# Changing a minibinder against a KfrA domain protein

The target is the KfrA N-terminal DNA-binding domain-containing protein from Alcaligenaceae.

Target sequence: MNPSMNRQQRRMLEKQQARVRATRRPDSPARLPMLIKAQQTLAPLEAIIDQIERDGTITTDARGTPIFHCVADGEWYASAPAISGMADFFDMWATRHGSPFKAAALRQLANRLDVGMPIDGPLMAALQAEIPTLRRIGAGLTQADASDLLRQTQILAELDAARATGA

Starting binder sequence: SWNLTEEQQKEMIFNVAMQVFIHYHSVKGLIRKAGAGDEKIEALHDRVVELLEEEEIDFEALYETAQALLKQAKKIAKKYVQ

Computed backbone of the complex, before any changes:
């Protein structure tokens, strides 16, 4: 038993495990890049949920900013912007389809991560309840949905720029 | 061309759409605050959209273009986040 395993030892073990990945031609699900696997699309959410369920903690950088580890590229990313972007994606999908769906649990998670508030049991339950809908939306996403949502990102960026300068 | 199943094609479309969406919007804000522009990420984003609009998607080109966009977004983020 190694009950005194510190945070640095755990990070080294996690890095060791993450380095075991295939560098093969992309011609099977196990060998395809992370961009192709649907479960990797929700990786920021899954990484945070898994850690909270396992350890009751979130990882932060030296400045206290929440971060998550992306296994596919070995990089650490800011958690709040990634979750906020996921919420925006699904909310825009819902708006375009006239769906009453809102990514409310994702949005609440992003907000709490951004301001350093605790992520409690009710939010965790809400996130788990929301995931099947997020996966269903992703599984049904069409080529036209994808291109339209990406074009909307450009339009929104230009509108935000115009609002900032025209105020 | 890759021998992707129909399911793998759908997964790639979703993954590319989500990842490009998140990273592009995020770095546009950073570039904007810095008073700058990045012609390369704009061209990559346009190319991703064009590939997704084809009657039949060239999935290798889509993957390569999306990967290049994410790499450029990481470069922009490292340059302007401080």
């Amino acid at each position: 038993m190694n009950p005194s395993m510190n945070r640095q030892q755990r990070r080294m073990l996690e890095k060791q495990q993450a380095r075991v990945r295939a560098t093969r031609r992309p011609d099977s699900p196990a060998r395809l890049p992370m961009l192709i696997k649907a479960q990797q699309t929700l990786a920021p959410l899954e990484a945070i949920i898994d850690q909270i369920e396992r350890d009751g903690t979130i990882t932060t950088d030296a400045r206290g900013t929440p971060i998550f580890h992306c296994v596919a590229d070995g990089e650490w990313y800011a958690s709040a912007p990634a979750i906020s972007g996921m919420a925006d994606f699904f909310d825009m999908w819902a708006t375009r389809h006239g769906s009453p769906f809102k990514a409310a649990a994702l949005r609440q998670l992003a907000n709490r991560l951004d301001v350093g508030m605790p992520i409690d049991g009710p939010l965790m339950a809400a996130l788990q309840a929301e995931i099947p809908t997020l996966r269903r939306i992703g599984a049904g996403l069409t080529q036209a949905d994808a291109s339209d949502l990406l074009r909307q990102t450009q339009i929104l960026a230009e509108l935000d720029a115009a609002r900032a300068t025209g105020a | 061309s890759w021998n992707l199943t129909e399911e793998q094609q759908k997964e790639m479309i979703f993954n590319v759409a989500m990842q490009v969406f998140i990273h592009y919007h995020s770095v546009k804000g950073l570039i904007r605050k810095a008073g700058a522009g990045d012609e390369k990420i704009e061209a990559l984003h346009d190319r991703v959209v064009e590939l997704l609009e084809e009657e039949e998607i060239d999935f290798e080109a889509l993957y390569e273009t999306a990967q290049a966009l994410l790499k450029q977004a990481k470069k922009i983020a490292k340059k302007y986040v401080q």

Every structure and binding outcome here is computed rather than measured.

## Asn15 to Thr

Will Asn15 to Thr let the binder engage the target more strongly?

Prediction: No, about as strongly. In the binder's first helix, Asn15 rests against target Leu35 and Thr41 and hydrogen-bonds to the Leu35 backbone. The shorter threonine only grazes them, so that bond seems dispensable. The starting sequence remains the working design.

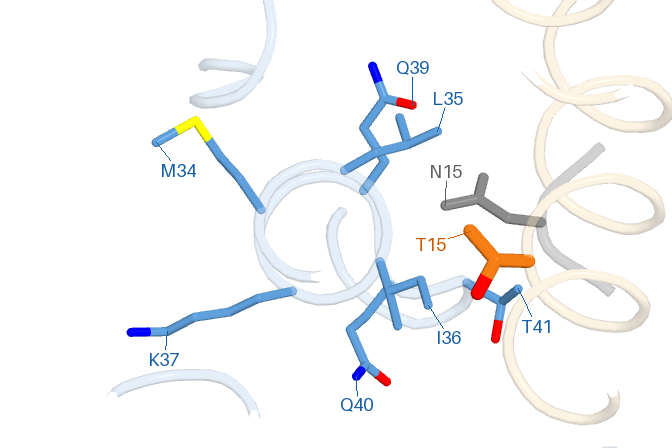
Asn15 to Thr near target Leu35, Ile36 and Thr41, with the old side chain gray, the new one orange and target residues blue. These views use one predicted model apiece and draw its polar contacts as dashes; some don't hold up in repeat predictions, and the text doesn't count them.

## Met12 to Leu and Val49 to Ile

Which way do Met12 to Leu and Val49 to Ile shift predicted affinity?

Prediction: Neither way. Position 12, in the first helix, loosens its contact with target Ile36. In the second helix, isoleucine meets target Leu150 and Arg151 much as the similarly branched valine does. Neither change is kept.

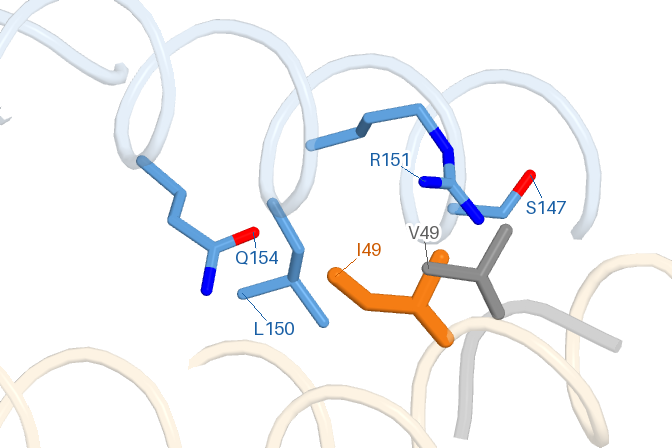
Val49 to Ile beside target Leu150 and Arg151.

## Lys10 to Leu

Suppose you might order the Lys10 to Leu mutant. Should you expect better or worse binding than the working design's?

Prediction: Far worse. Lys10, in the first helix, only brushes target Ala139, whereas leucine settles against target Met34 and the binder shifts. Replacing a charge with a hydrophobic group may encourage a poorer placement. Lysine stays.

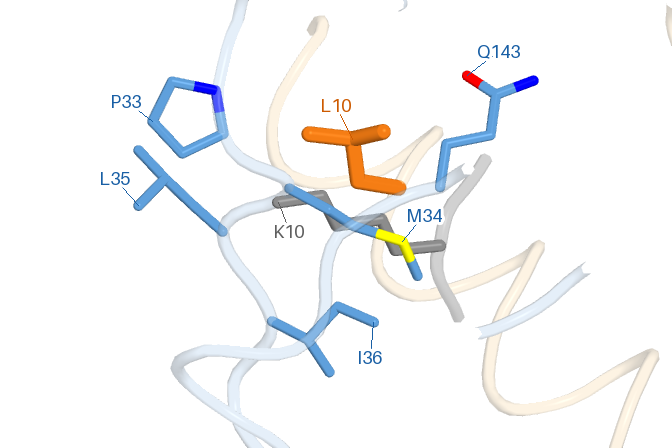
Lys10 to Leu near target Met34, with the old binder overlaid on the new pose.

## Gln19 to Arg and His45 to Arg

Will Gln19 to Arg with His45 to Arg strengthen modelled binding?

Prediction: No, it stays about level. First-helix position 19 makes only glancing contacts either way. In the second helix, Arg45 gives up target Leu150 and trades a hydrogen bond to target Gln154 for one to Thr153, perhaps an even exchange. Both changes are dropped.

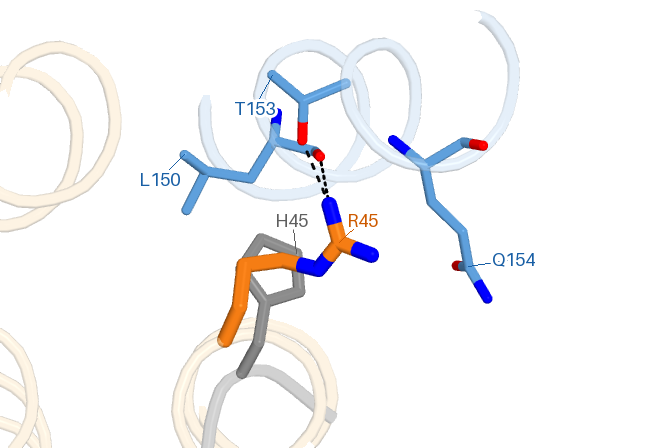
His45 to Arg among target Leu150, Thr153 and Gln154.

## Lys10 to Val and Glu54 to Lys

Predict the direction in which Lys10 to Val and Glu54 to Lys move affinity.

Prediction: Neither direction; affinity is likely unchanged. Valine, like lysine, just skims target Ala139, so a hydrophobic residue at position 10 is not always harmful. Loop position 54 bonds to target Gln143 through its own backbone, a link that survives the charge reversal. The working design stands.

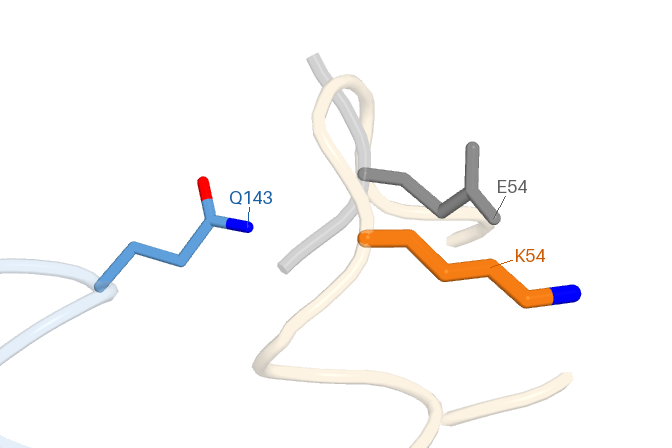
Glu54 to Lys beside target Gln143.

## Trp2 to Leu and Phe14 to Trp

Would you expect a mutant with Trp2 to Leu and Phe14 to Trp to bind better or worse?

Prediction: Neither, about the same. Position 2, in a loop, has no lasting target contact in either form. In the first helix, Trp14 retains phenylalanine's contacts with target Thr41, Phe90, Gly138 and Leu141, though not Phe89. The larger ring appears tolerated, but neither change is adopted.

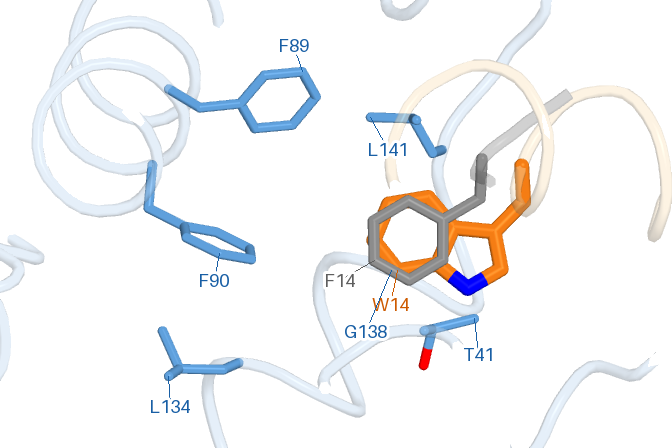
Phe14 to Trp among target Thr41, Phe89, Phe90 and Leu141.

## Asn15 to His and Leu52 to Phe

Will Asn15 to His and Leu52 to Phe let the binder engage more strongly?

Prediction: Yes, more strongly. His15 hydrogen-bonds to target Thr41 in place of asparagine's bond to the Leu35 backbone. In the second helix, Phe52 keeps leucine's backbone bond to target Gln143 and its contacts with Ala146 and Ser147, while adding packing against Gln143 and Leu150. Either the new bond or the broader side chain could help, and this mutant cannot separate them. Both enter the working design.

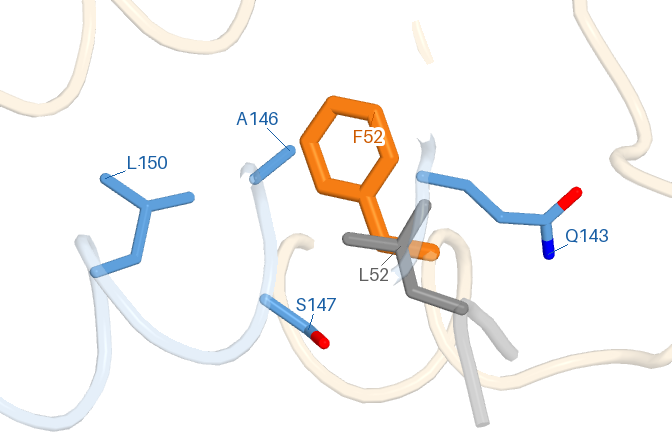
Leu52 to Phe beside target Gln143, Ala146, Ser147 and Leu150.

## Met18 to Thr and Ile22 to Tyr

In which direction do Met18 to Thr and Ile22 to Tyr shift computed affinity?

Prediction: Downward; affinity likely drops. Both sit in the first helix. Met18 reaches target Thr41, Met86, Phe89 and Phe90, but short, polar threonine scarcely reaches Thr41. Position 22 leaves target Ala82, Gly85 and Met86 for Ala43 and Pro44 as the binder moves. Lost hydrophobic packing is a plausible cause, though neither change can be blamed alone. Both are discarded.

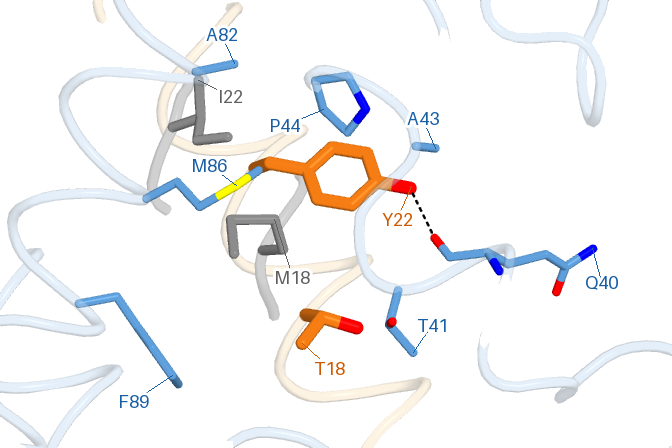
Met18 to Thr and Ile22 to Tyr near target Thr41, Pro44, Met86 and Phe89.

## Phe14 to Arg and Lys71 to Ile

If you order Phe14 to Arg with Lys71 to Ile, should you expect better or worse binding?

Prediction: About the same. Position 14 leaves target Thr41, Phe89, Phe90 and Gly138 to lie against Ala139 and Leu141, bonding to the Ala139 backbone. The binder shifts, and its new contacts may offset the losses. Third-helix position 71 has no steady target partner either way. Neither change is retained.

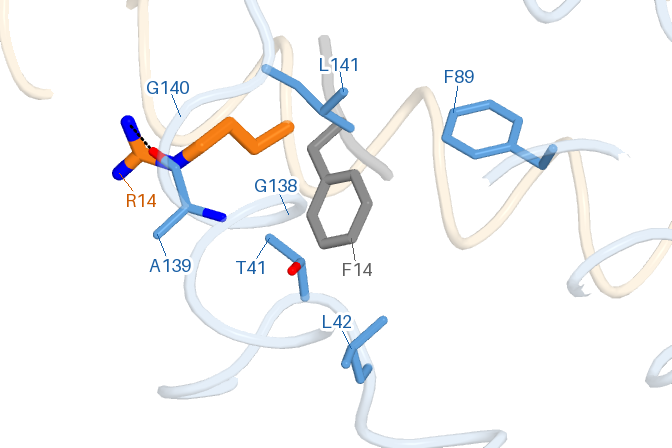
Phe14 to Arg near target Phe89, Ala139 and Leu141.

## Phe21 to Leu

Will Phe21 to Leu let the binder hold the target more strongly?

Prediction: Yes, more strongly. This first-helix position keeps target Gly85, Phe89, Leu150 and Thr153, releases Asp88, Met92 and Leu149, and gains Met86. The binder resettles, bringing its Glu11, Met18 and Ile22 against target Ile36, Leu42 and Pro44, respectively. A smaller hydrophobic side chain may let the whole helix seat better. Leu21 joins the working design.

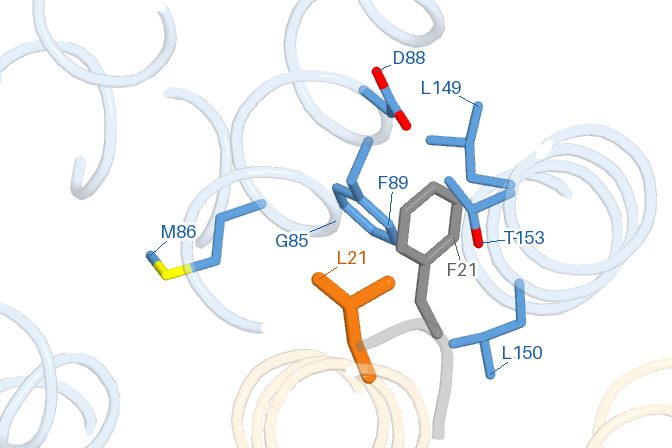
Phe21 to Leu among target Gly85, Met86, Phe89, Leu150 and Thr153.

## Arg32 to Leu

Predict how Arg32 to Leu shifts affinity.

Prediction: Affinity is likely unchanged. Late in the first helix, leucine still touches target Ala161 but cannot supply arginine's hydrogen bond to the target Ala157 backbone. That bond apparently adds little. Arginine stays.

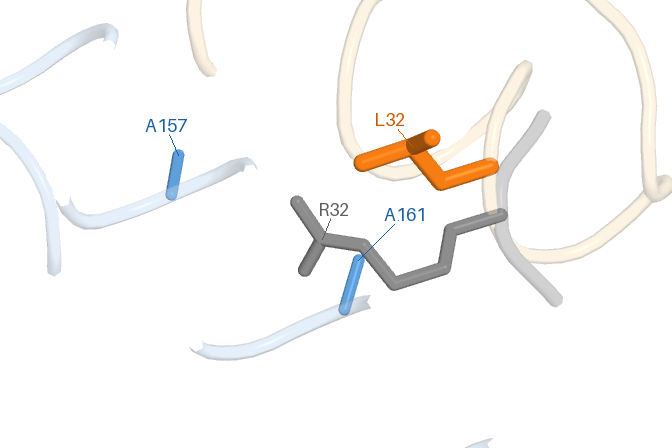
Arg32 to Leu beside target Ala157 and Ala161.

## Phe52 to Tyr

Is the Phe52 to Tyr mutant expected to bind better or worse than the working design?

Prediction: Neither. Both rings lie against target Gln143, Ala146, Ser147 and Leu150, and the added hydroxyl finds no hydrogen-bond partner on the target. Phenylalanine remains.

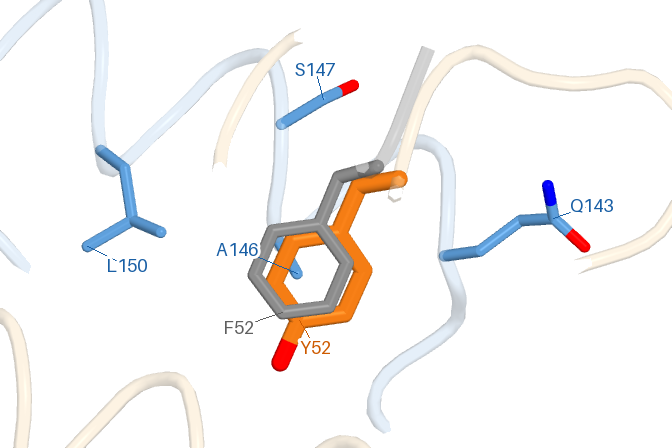
Phe52 to Tyr beside target Gln143, Ala146, Ser147 and Leu150.

## Ile13 to Leu and Phe52 to Asn

Will Ile13 to Leu and Phe52 to Asn make modelled binding stronger?

Prediction: No, about as strong. First-helix position 13 keeps target Gln143 but loses Leu141. Asn52 retains the backbone bond to target Gln143, yet packs only against Ser147. The ring thus seems dispensable here, a caution against crediting it with the earlier gain. The working design is unaltered.

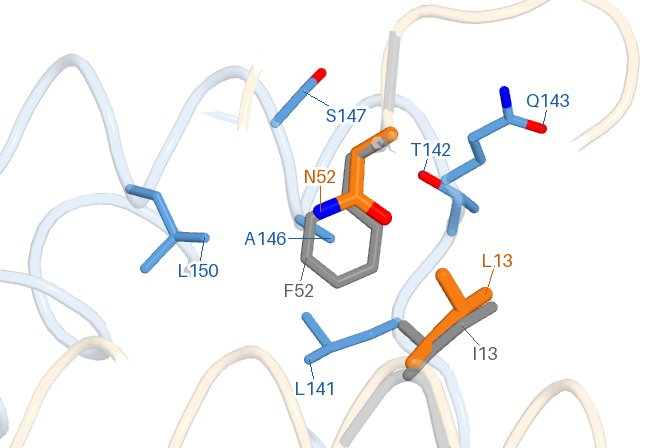
Ile13 to Leu and Phe52 to Asn near target Leu141, Gln143 and Ser147.

## Ser26 to Ala and Lys74 to Arg

Which way does predicted affinity move with Ser26 to Ala and Lys74 to Arg?

Prediction: Neither way. In the first helix, Ala26 still touches target Tyr77 but, lacking a hydroxyl, loses the bond to the Ala78 backbone. In the third helix, Arg74 preserves lysine's charge and its contacts with target Asp73 and Glu75. Neither change is carried forward.

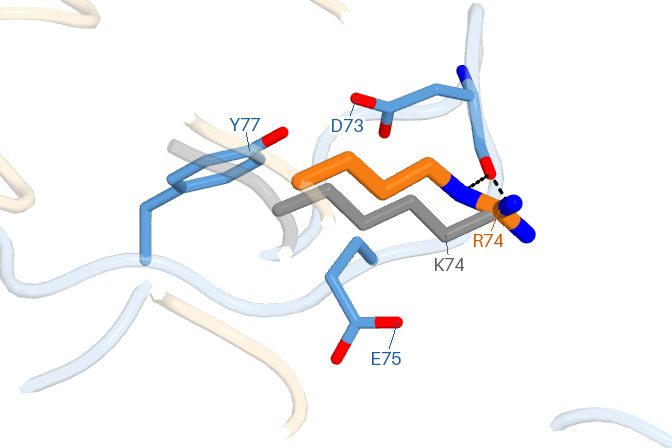
Lys74 to Arg near target Asp73, Glu75 and Tyr77.

## Ala17 to Leu

Imagine ordering Ala17 to Leu. Do you expect binding to improve or drop?

Prediction: It stays about the same. Leucine extends from the first helix to pack against target Phe89, Ala146 and Leu150, which alanine hardly reaches. The contacts do not explain why this brings no gain. Alanine stays.

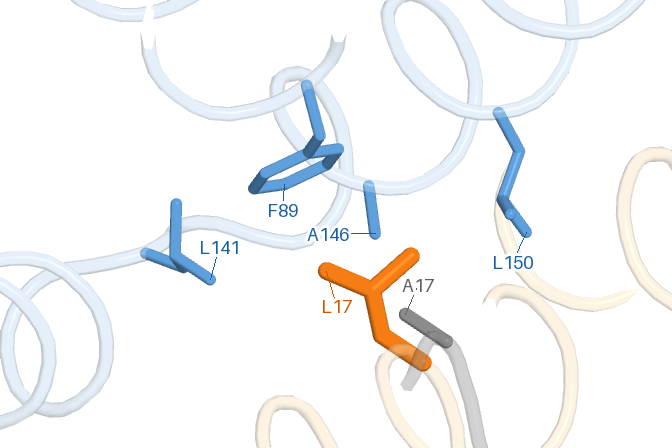
Ala17 to Leu among target Phe89, Ala146 and Leu150.

## Ile13 to Thr and Glu54 to Leu

Will Ile13 to Thr and Glu54 to Leu let the binder engage more strongly?

Prediction: No, about as strongly. The smaller Thr13 only grazes target Leu141 and Gln143, where isoleucine packs. Leu54 has no steady target contact, and binder positions 52 and 54 both lose their backbone bonds to target Gln143, suggesting a forgiving region. Neither change is kept.

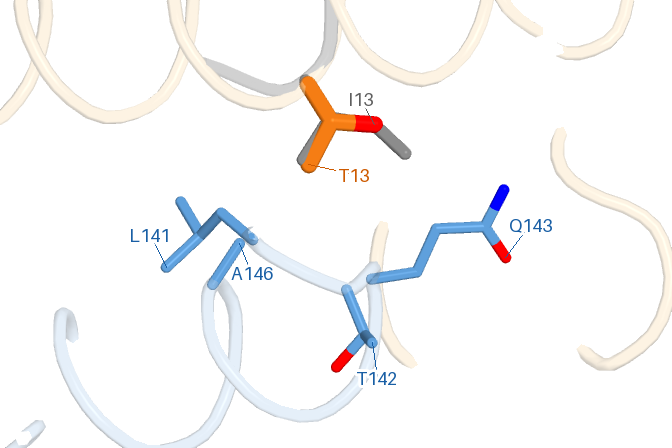
Ile13 to Thr near target Leu141, Thr142, Gln143 and Ala146.

## What this target wants from a binder

The best design carries Asn15 to His, Phe21 to Leu and Leu52 to Phe. It is predicted to bind far better than the start, with a confidently modelled interface.

Final sequence: SWNLTEEQQKEMIFHVAMQVLIHYHSVKGLIRKAGAGDEKIEALHDRVVELFEEEEIDFEALYETAQALLKQAKKIAKKYVQ

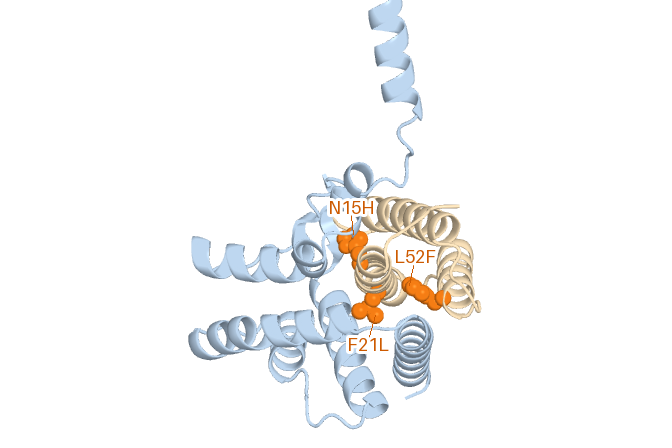
The final complex, with the target pale blue, the binder pale orange and side chains that differ from the start as orange spheres.

The predictions favor a hydrophobic face on the binder's first helix, where Met18, Leu21 and Ile22 together cover target Leu42, Pro44, Met86, Phe89, Phe90 and Leu150. Leucine over phenylalanine at position 21 is the only gain traced to a single change. His15, which bonds to target Thr41, and Phe52, along the target helix from Gln143 to Leu150, are favored as a pair, although position 52 also accepts tyrosine or, alongside Leu13, asparagine.

Binder position 14 appears tolerant despite its hydrophobic surroundings, extra bulk at 17 brings no predicted benefit, and the hydrogen bonds from 26, 32 and 54 seem optional. The predictions argue against leucine at position 10, and against combining a short polar residue at 18 with tyrosine at 22.